Substitutions in a nanobody against a PTS EIIB domain

The target is a PTS EIIB type-2 domain-containing protein from Bacillota: MAGKLKLLVCCGNGAGTSMMIKLNVEKVTKKMGLGIQEIRHCAVSEGKSAAGQYDIVLCSKNFVSMFADAEKRGTKIVGLKNVMSAKEIEEGLAAAINK

The starting nanobody, numbered sequentially like the target, is: QVQLVESGGGPVEAGGSLRLSCAASGRTFDGYIDAWFRQAPGKEREFLSVLGVFGTILSIADSVKGRFTMSRDPAKITVYLQMNGLKPEDTAVYYCAAQRVSFRMDRRDPSEYKDWGQGTQVTVSS

Predicted complex (target, then binder):
Amino acid sequence: MAGKLKLLVCCGNGAGTSMMIKLNVEKVTKKMGLGIQEIRHCAVSEGKSAAGQYDIVLCSKNFVSMFADAEKRGTKIVGLKNVMSAKEIEEGLAAAINK
Amino acid sequence: QVQLVESGGGPVEAGGSLRLSCAASGRTFDGYIDAWFRQAPGKEREFLSVLGVFGTILSIADSVKGRFTMSRDPAKITVYLQMNGLKPEDTAVYYCAAQRVSFRMDRRDPSEYKDWGQGTQVTVSS
Repeated sequence: MAGKLKLLVCCGNGAGTSMMIKLNVEKVTKKMGLGIQEIRHCAVSEGKSAAGQYDIVLCSKNFVSMFADAEKRGTKIVGLKNVMSAKEIEEGLAAAINK
Repeated sequence: QVQLVESGGGPVEAGGSLRLSCAASGRTFDGYIDAWFRQAPGKEREFLSVLGVFGTILSIADSVKGRFTMSRDPAKITVYLQMNGLKPEDTAVYYCAAQRVSFRMDRRDPSEYKDWGQGTQVTVSS
């Protein structure tokens, strides 16, 4: 059975910044052994409209409130203070996937 | 096959400290969470703390917060439980456990864990 999680990375307004964070998230999920269906990166404004299609959104802490509607519908929102911190990303993902 | 061996238990006076070790073989830390549980006579197994794959404490029981701390040595594939300010109610058999990470697991629930050590006795006298 294939991996199941869809992740959206929206940690800045620029595609380059979100790409670097996406790559770090990929490394963390691999180390954790998580099954991943998709990791998409995009700007926060685009991510706001797309977030409901994802299991987890990872974003800079400053943008968490922009995803409130998706959160009400069941998407888990992980706000990061240090978007490059593997430990912080693990902590956020672990909380999001806990039953 | 994963093998876990606890050590470091024993008698200790109230207010004292102990450090428990859980040596693992047959795996690395990648893809695993590691936890400590304890069981006092006649009671259910109690969750204490769980460590993520990067060595982050992901959760700790309120009953031991501030007194107990998990850590690890990646080179030895060994997990530790530092226990300070011990009380007679901490008397129990202490178990380490390990489980592969998956989504929708309850990390505080002992039934989620497949790999267990044999336990080490901690006895705190008043």

All complexes described here are modeled, and the binding outcomes drawn from them are predictions, not measurements.

1. D30G, in CDR1, is predicted to diminish binding. The binder's aspartate lies against target K31 and forms a salt bridge with it, whereas glycine only grazes the lysine. Losing both the charge pair and the side-chain contact probably accounts for the decline. The starting design remains the running best.

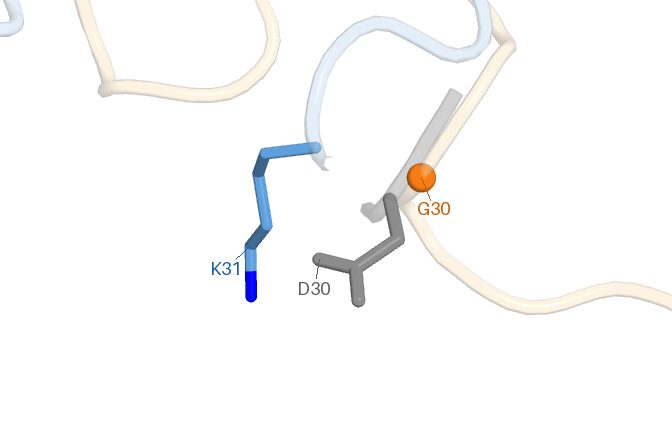
D30G is shown beside target K31, with the old side chain in gray, the new one in orange and target residues in blue. In every panel, a dashed line is a polar contact in that particular model; the text goes by what most predictions agree on, which may be fewer bonds.

2. With G52A, in CDR2, computed binding goes down. The glycine makes only marginal contact with target E90, and the alanine candidate cannot be placed reliably on the target. The contacts do not explain why an added methyl group matters, and the glycine stays.

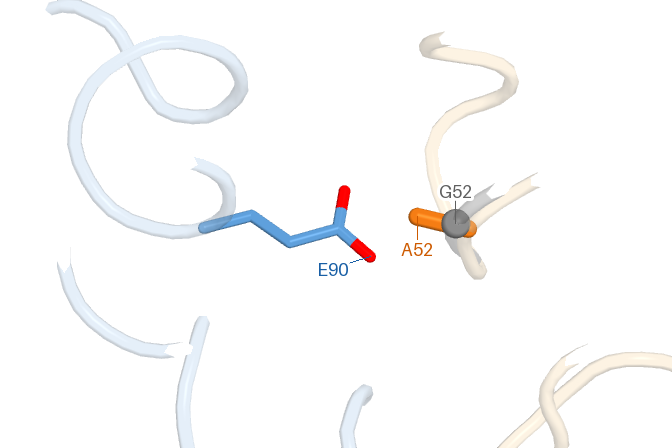
G52A is shown with target E90.

3. F103L, in CDR3, is predicted to stabilize the complex. Leucine keeps the phenylalanine's hydrophobic contacts with target L5 and I97 and also reaches G3, although binder V101 loses its packing against target L34. A branched, flexible side chain may fit this nonpolar patch more closely than a flat ring. This candidate becomes the running best.

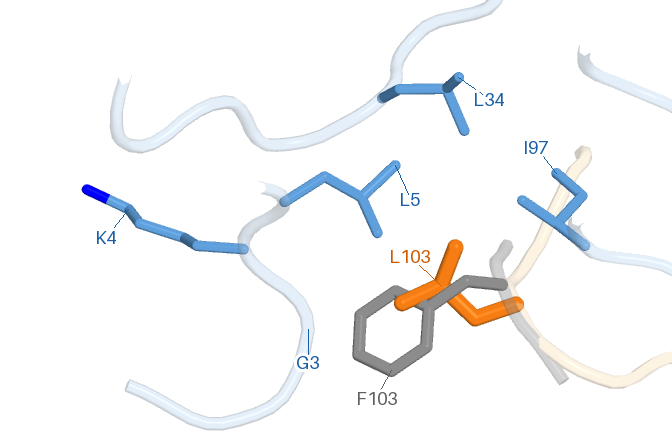
F103L is shown among target G3, K4, L5, L34 and I97.

4. The candidate combining D30Q, V53R and F54R is predicted to bind far worse, and it has no dependable modeled position. In the running best, D30 pairs with target K31, while CDR2 residues V53 and F54 between them cover target V28, K31, M32, A86 and E90. The substitutions remove an acid and put positive charges in place of hydrophobic groups near the lysine. Repulsion and lost packing are both plausible, but their shares cannot be separated. None of the three is kept.

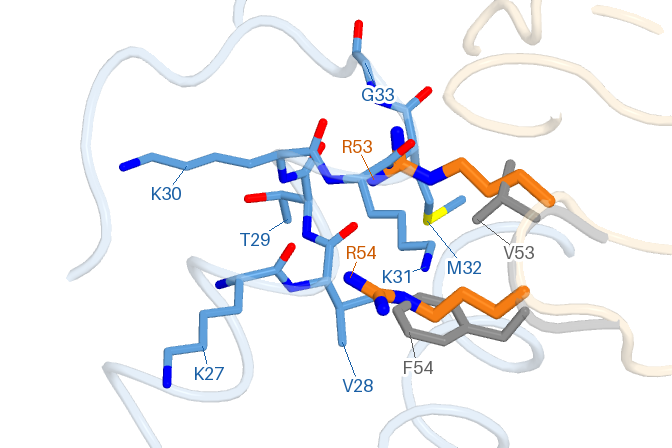
V53R and F54R are shown near target K27 to G33, with the candidate laid onto the earlier design's pose.

5. Together, G52Y, V101I and R107V are predicted to boost binding greatly. Where glycine skimmed target E90, tyrosine lies against M32, E90 and A94 and hydrogen-bonds to N98. Binder I101 settles against target M32, which valine only brushed. V107 gives up the arginine's packing and hydrogen bonds at target A94 and N98, retaining a light touch on N98. Nearby, the backbones of binder G55 and T56 gain hydrogen bonds to target E90, while V53 loses contact with target M32 and L58 with E91. A ring that fills space and offers a hydroxyl is an appealing explanation, but the gain belongs to the set. All three pass into the new running best.

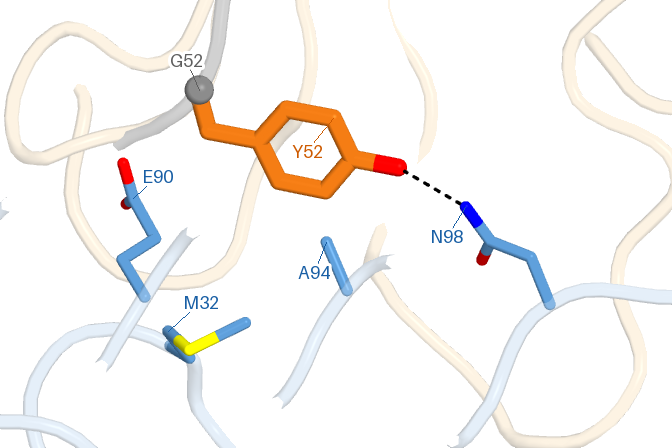
G52Y is shown with target M32, E90, A94 and N98.

6. L103F, which restores the original residue, is computed to be unfavorable. Leucine here touches target M1, G3, L5 and I97, while phenylalanine reaches only L5 and I97. Binder Y52 also loses its hydrogen bond to target N98, and new contacts from I101 to target L34 and from V107 to N98 apparently do not compensate. The preference for leucine thus holds in a second background, and L103 stays.

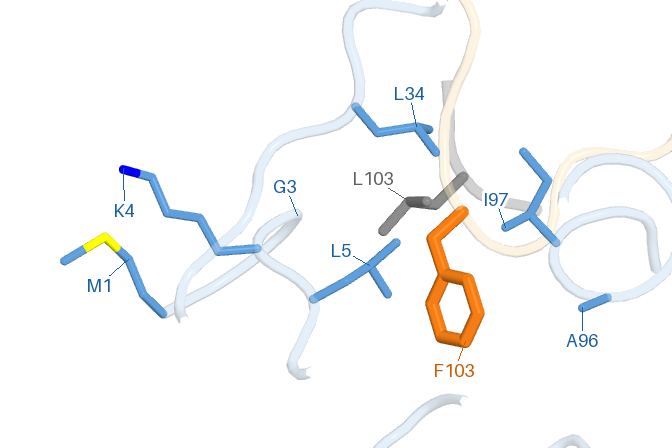
L103F is shown among target M1, G3, K4, L5, L34, A96 and I97.

7. Computed binding goes up with R104W in CDR3. Arginine contributes a backbone-to-backbone hydrogen bond with target I97. Tryptophan preserves that bond, rests against I97 and adds a hydrogen bond from its backbone to N98. Binder M105 also gains a backbone hydrogen bond to target N98, and L58 comes against A95 and N98. The broad indole probably covers nonpolar surface that arginine leaves unused, helping to seat the loop at the target's C-terminal end. This candidate is the new running best.

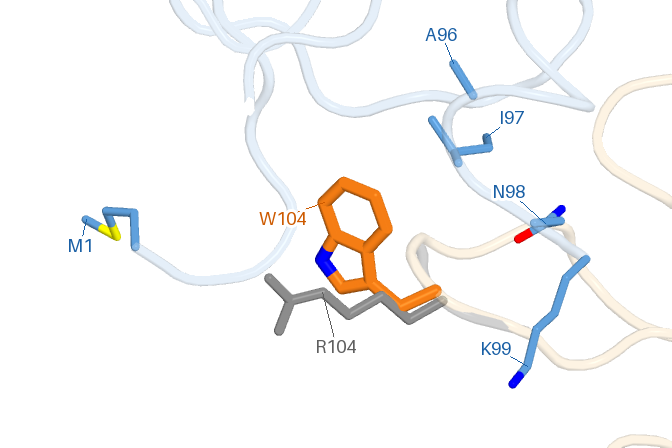
R104W is shown with target M1, A96, I97, N98 and K99.

8. Y52N, L103E and W104H in combination are predicted to destabilize the complex severely, and the model finds no convincing arrangement for it. The replaced residues supply much of the nonpolar contact: Y52 with target M32 and A94, L103 with L5 and I97, and W104 with I97. Smaller polar groups and a carboxylate would be expected to suit these surfaces poorly, though no single substitution can be blamed. The running best is unchanged.

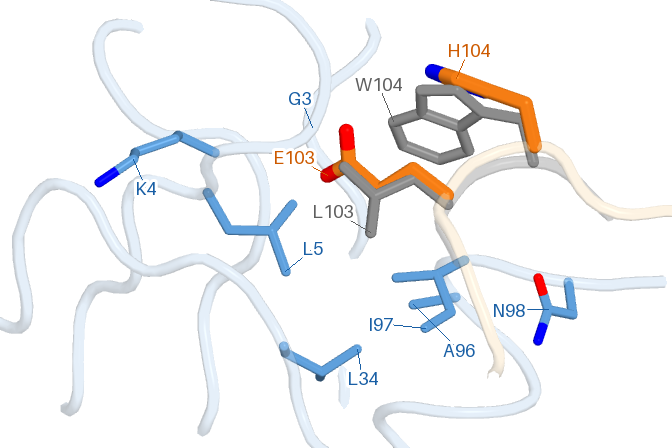
L103E and W104H are laid onto the earlier design's pose near target G3 to L5, L34 and A96 to N98.

9. With D30P, Y52F and I101F, computed binding goes down sharply. Proline still touches target K31 but cannot form the salt bridge. F52 retains contact with target E90 and A94, yet it loses M32 and lacks the hydroxyl that bonds to N98. F101 extends from target M32 to L34 and I97. Elsewhere, binder T56 gains a hydrogen bond to the backbone of target K87, while the backbone bonds from G55 to target E90 and from W104 and M105 to N98 disappear. The wider hydrophobic contact at 101 seems unable to repay these polar losses, and the set is discarded.

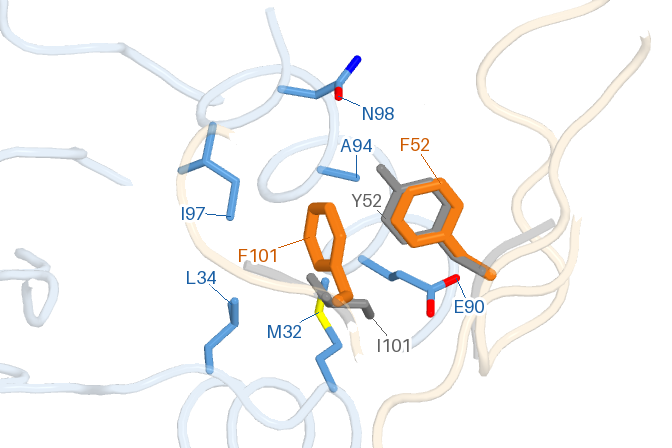
Y52F and I101F are shown with target M32, L34, E90, A94, I97 and N98.

10. V107E, in CDR3, is predicted to diminish binding greatly. In the running best, valine sits against target N98 and shares a backbone hydrogen bond with K99. Glutamate might seem a natural partner for that lysine, but the candidate yields no trustworthy complex. One possibility is that a carboxylate is costly to strip of water here; without a reliable structure the cause stays open. Valine is retained.

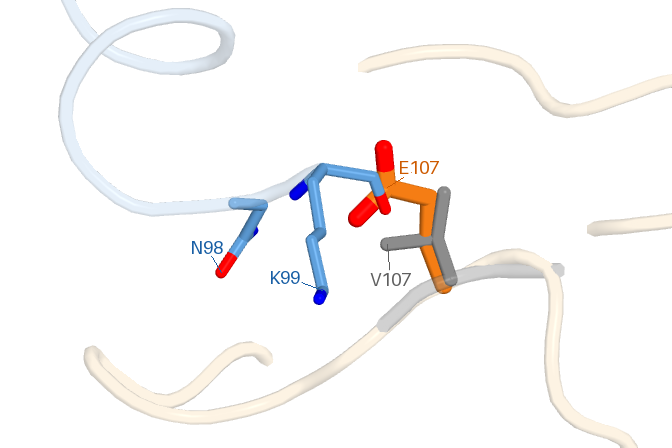
V107E is shown near target N98 and K99, laid onto the earlier design's pose.

11. D30I is computed to be strongly unfavorable, leaving the binder's placement uncertain. Isoleucine could in principle lie along the aliphatic stem of target K31, but it has nothing to offer the charged tip that aspartate engages. Taken with D30G, this suggests that the position needs charge complementarity and that bulk is no replacement. D30 stays.

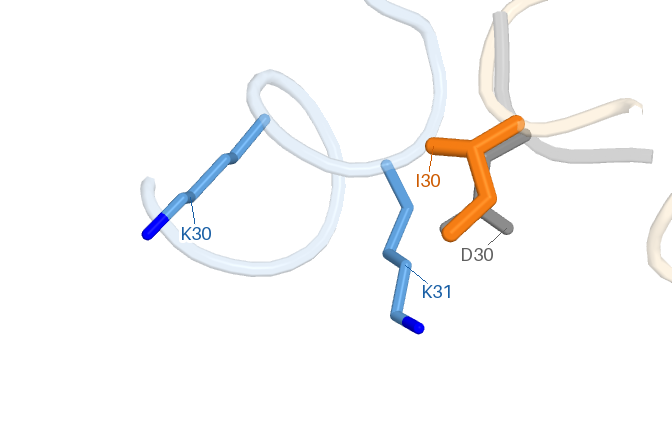
D30I is shown near target K30 and K31, laid onto the earlier design's pose.

12. The T56P candidate, altered in CDR2, is predicted to bind much worse. Threonine hydrogen-bonds to target E90 through both backbone and side chain, bonds to the backbone of E91 and lies against both residues. Proline has neither an amide hydrogen nor a hydroxyl and keeps only contact with E91. The disturbance spreads: binder D30 and G31 lose their bonds to target K31, and Y52 exchanges N98 for E90 as its hydrogen-bond partner. New contacts from binder R100 to target K31 and from I101 to A94 point to a shifted interface, probably because the anchor at E90 has weakened. Threonine is kept.

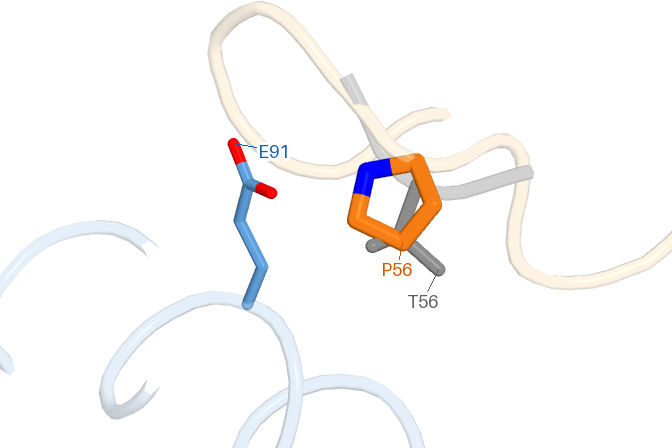
T56P is shown with target E91, with the old binder laid onto the new pose.

13. L103H is predicted to destabilize the complex. Histidine keeps the leucine's contacts with target G3, L5 and I97 and adds A2 and K4, while binder W104 and M105 lose their backbone hydrogen bonds to target N98. A broader footprint is not necessarily a better one, and a polar ring probably matches L5 and I97 less well than an aliphatic group does. Leucine remains in the running best.

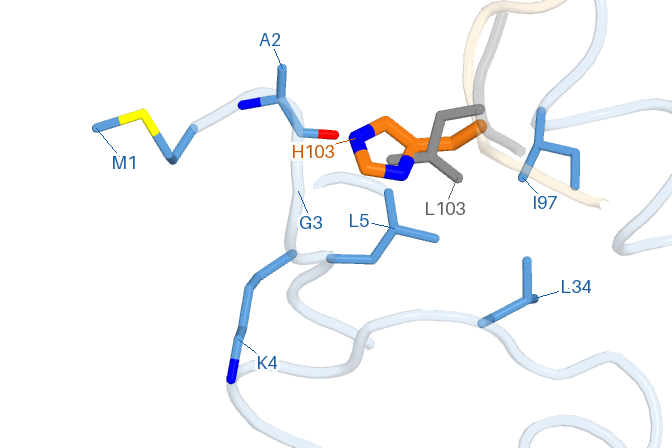
L103H is shown among target M1 to L5, L34 and I97.

14. Computed binding goes down steeply when G31K, V53E and M105Y are made together, and no credible binding mode emerges. Each original residue uses its backbone: binder G31 bonds to target K31, V53 to E90, and M105 to N98 and K99. The new lysine would sit near target K31 and the new glutamate near E90, so like charges may clash, while tyrosine could crowd N98. The individual effects are unresolved, and all three are dropped.

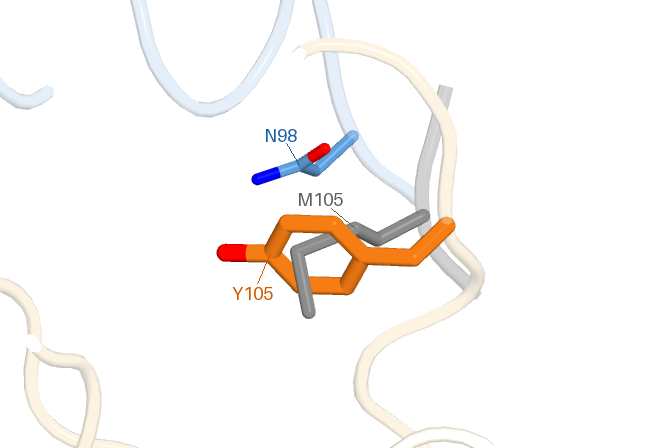
M105Y is shown near target N98, laid onto the earlier design's pose.

15. The set G55E, W104I and R108Y is computed to be highly unfavorable. Glycine's backbone hydrogen bond to target E90 gives way to a glutamate that only skirts K87 and E90. I104 keeps the backbone bond to target N98 but loses the tryptophan's bond and packing with I97. Y108 removes a positive charge close to target K99 while scarcely contacting it. Binder L58 also loses target N98, L103 loses G3, and T56 trades the backbone of E91 for that of K87. Any relief of repulsion appears to be outweighed, and the running best stands.

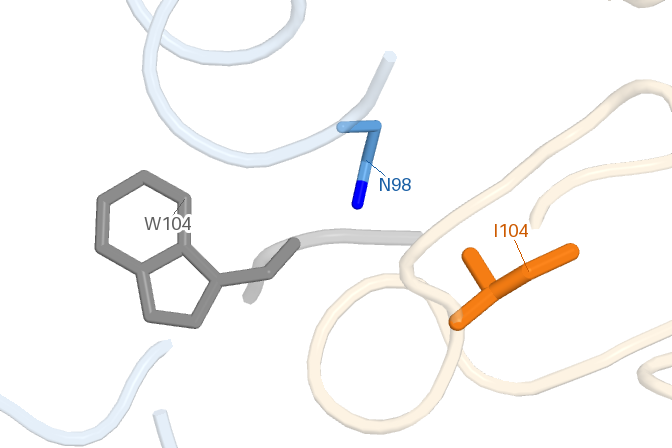
W104I is shown with target N98, with the old binder laid onto the new pose.

16. Y52D is predicted to bind far worse, with no well-defined position on the target. Aspartate is probably too short to span target M32, E90, A94 and N98 as tyrosine does, and it would bring a negative charge close to E90. Because this substitution is made alone, it supports the importance of position 52, although it does not separate lost packing from repulsion. Tyrosine stays.

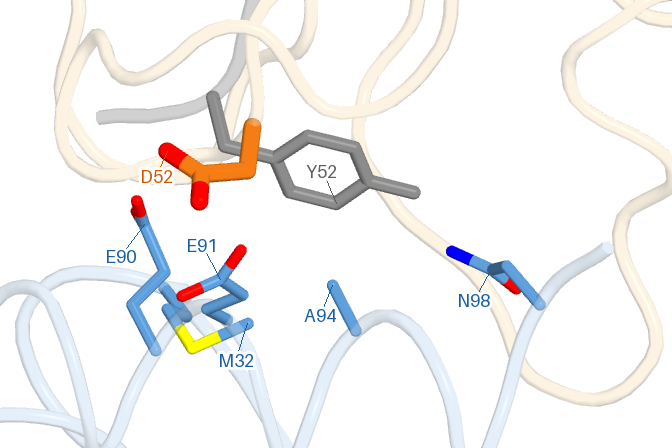
Y52D is laid onto the earlier design's pose among target M32, E90, E91, A94 and N98.

17. G31V, in CDR1, is predicted to destabilize the complex markedly, and the model cannot settle on a structure for it. Binder G31 comes close enough to target K31 for a hydrogen bond between their backbones. A branched side chain may obstruct that approach or disfavor the loop shape that glycine allows. The glycine is retained.

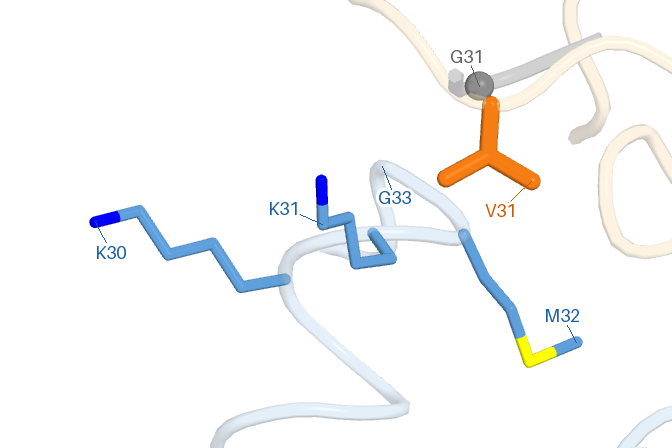
G31V is shown near target K30 to G33, laid onto the earlier design's pose.

18. D30E leaves computed binding essentially unchanged. Glutamate reproduces both the packing and the salt bridge with target K31, consistent with charge mattering more than length here. Binder S102 gains a backbone hydrogen bond to target N98 as W104 and M105 lose theirs, so those particular bonds do not seem indispensable. The running best keeps its aspartate.

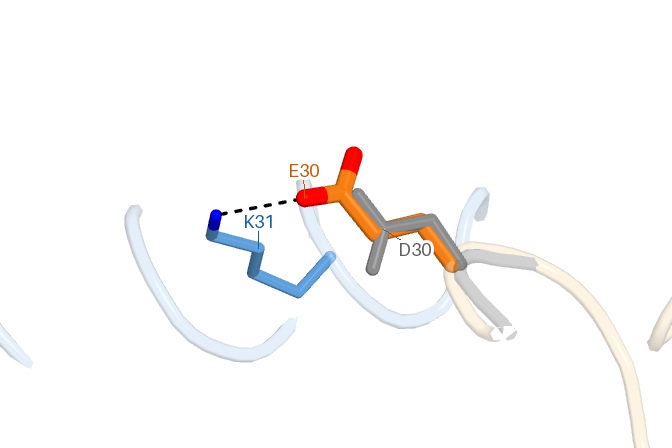
D30E is shown with target K31.

19. Y52P, G55P and L103W together are predicted to diminish binding drastically, and the resulting model is too uncertain to show contacts. Proline at 52 removes the ring and hydroxyl, and proline at 55 lacks the amide hydrogen with which glycine can bond to target E90. Tryptophan may be too large for the patch at target G3, L5 and I97. Any of these could contribute, and none is carried forward.

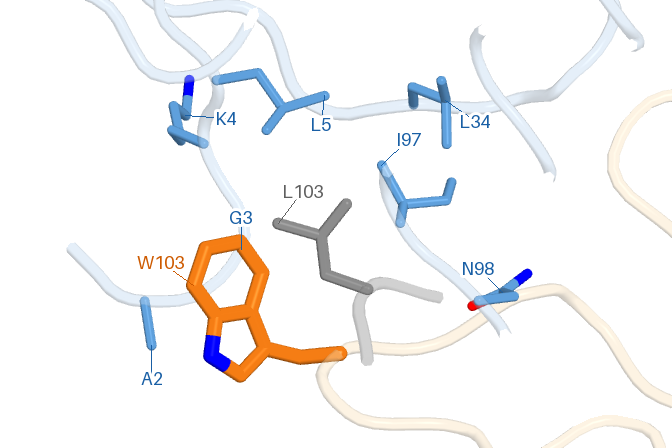
L103W is laid onto the earlier design's pose near target A2 to L5, L34, I97 and N98.

The best design overall is candidate 7, which carries G52Y, V101I, F103L, R104W and R107V. Its interface is modeled with confidence, and it is predicted to bind far better than the starting nanobody.

Its sequence is: QVQLVESGGGPVEAGGSLRLSCAASGRTFDGYIDAWFRQAPGKEREFLSVLYVFGTILSIADSVKGRFTMSRDPAKITVYLQMNGLKPEDTAVYYCAAQRISLWMDVRDPSEYKDWGQGTQVTVSS

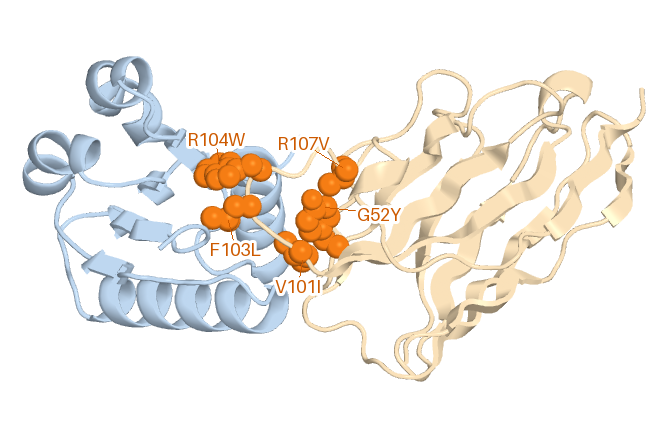
The whole final complex is shown with the target in pale blue, the binder in pale orange and the side chains that differ from the start as orange spheres.

The predictions favor a binder that engages this target with all three loops. In CDR1, they favor an acid at 30, either aspartate or glutamate, to pair with target K31, and glycine at 31 for a close backbone approach. In CDR2, they favor tyrosine at 52, reaching across target M32, E90 and A94 to N98, and threonine at 56, whose backbone and hydroxyl both bond to E90. V53, F54 and G55 add backbone bonds to that glutamate, and F54 covers target V28, K31 and A86, although these three are varied only in combinations.

In CDR3, the predictions favor leucine at 103 against target L5 and I97, and tryptophan at 104 against I97, with the following backbone bonded to N98 and K99. Isoleucine at 101 and valine at 107 belong to the favored design, but their separate benefits are not established. The changes to avoid, by the same predictions, are loss of the acid at 30, valine at 31, alanine or aspartate at 52, proline at 56, phenylalanine or histidine at 103, and glutamate at 107.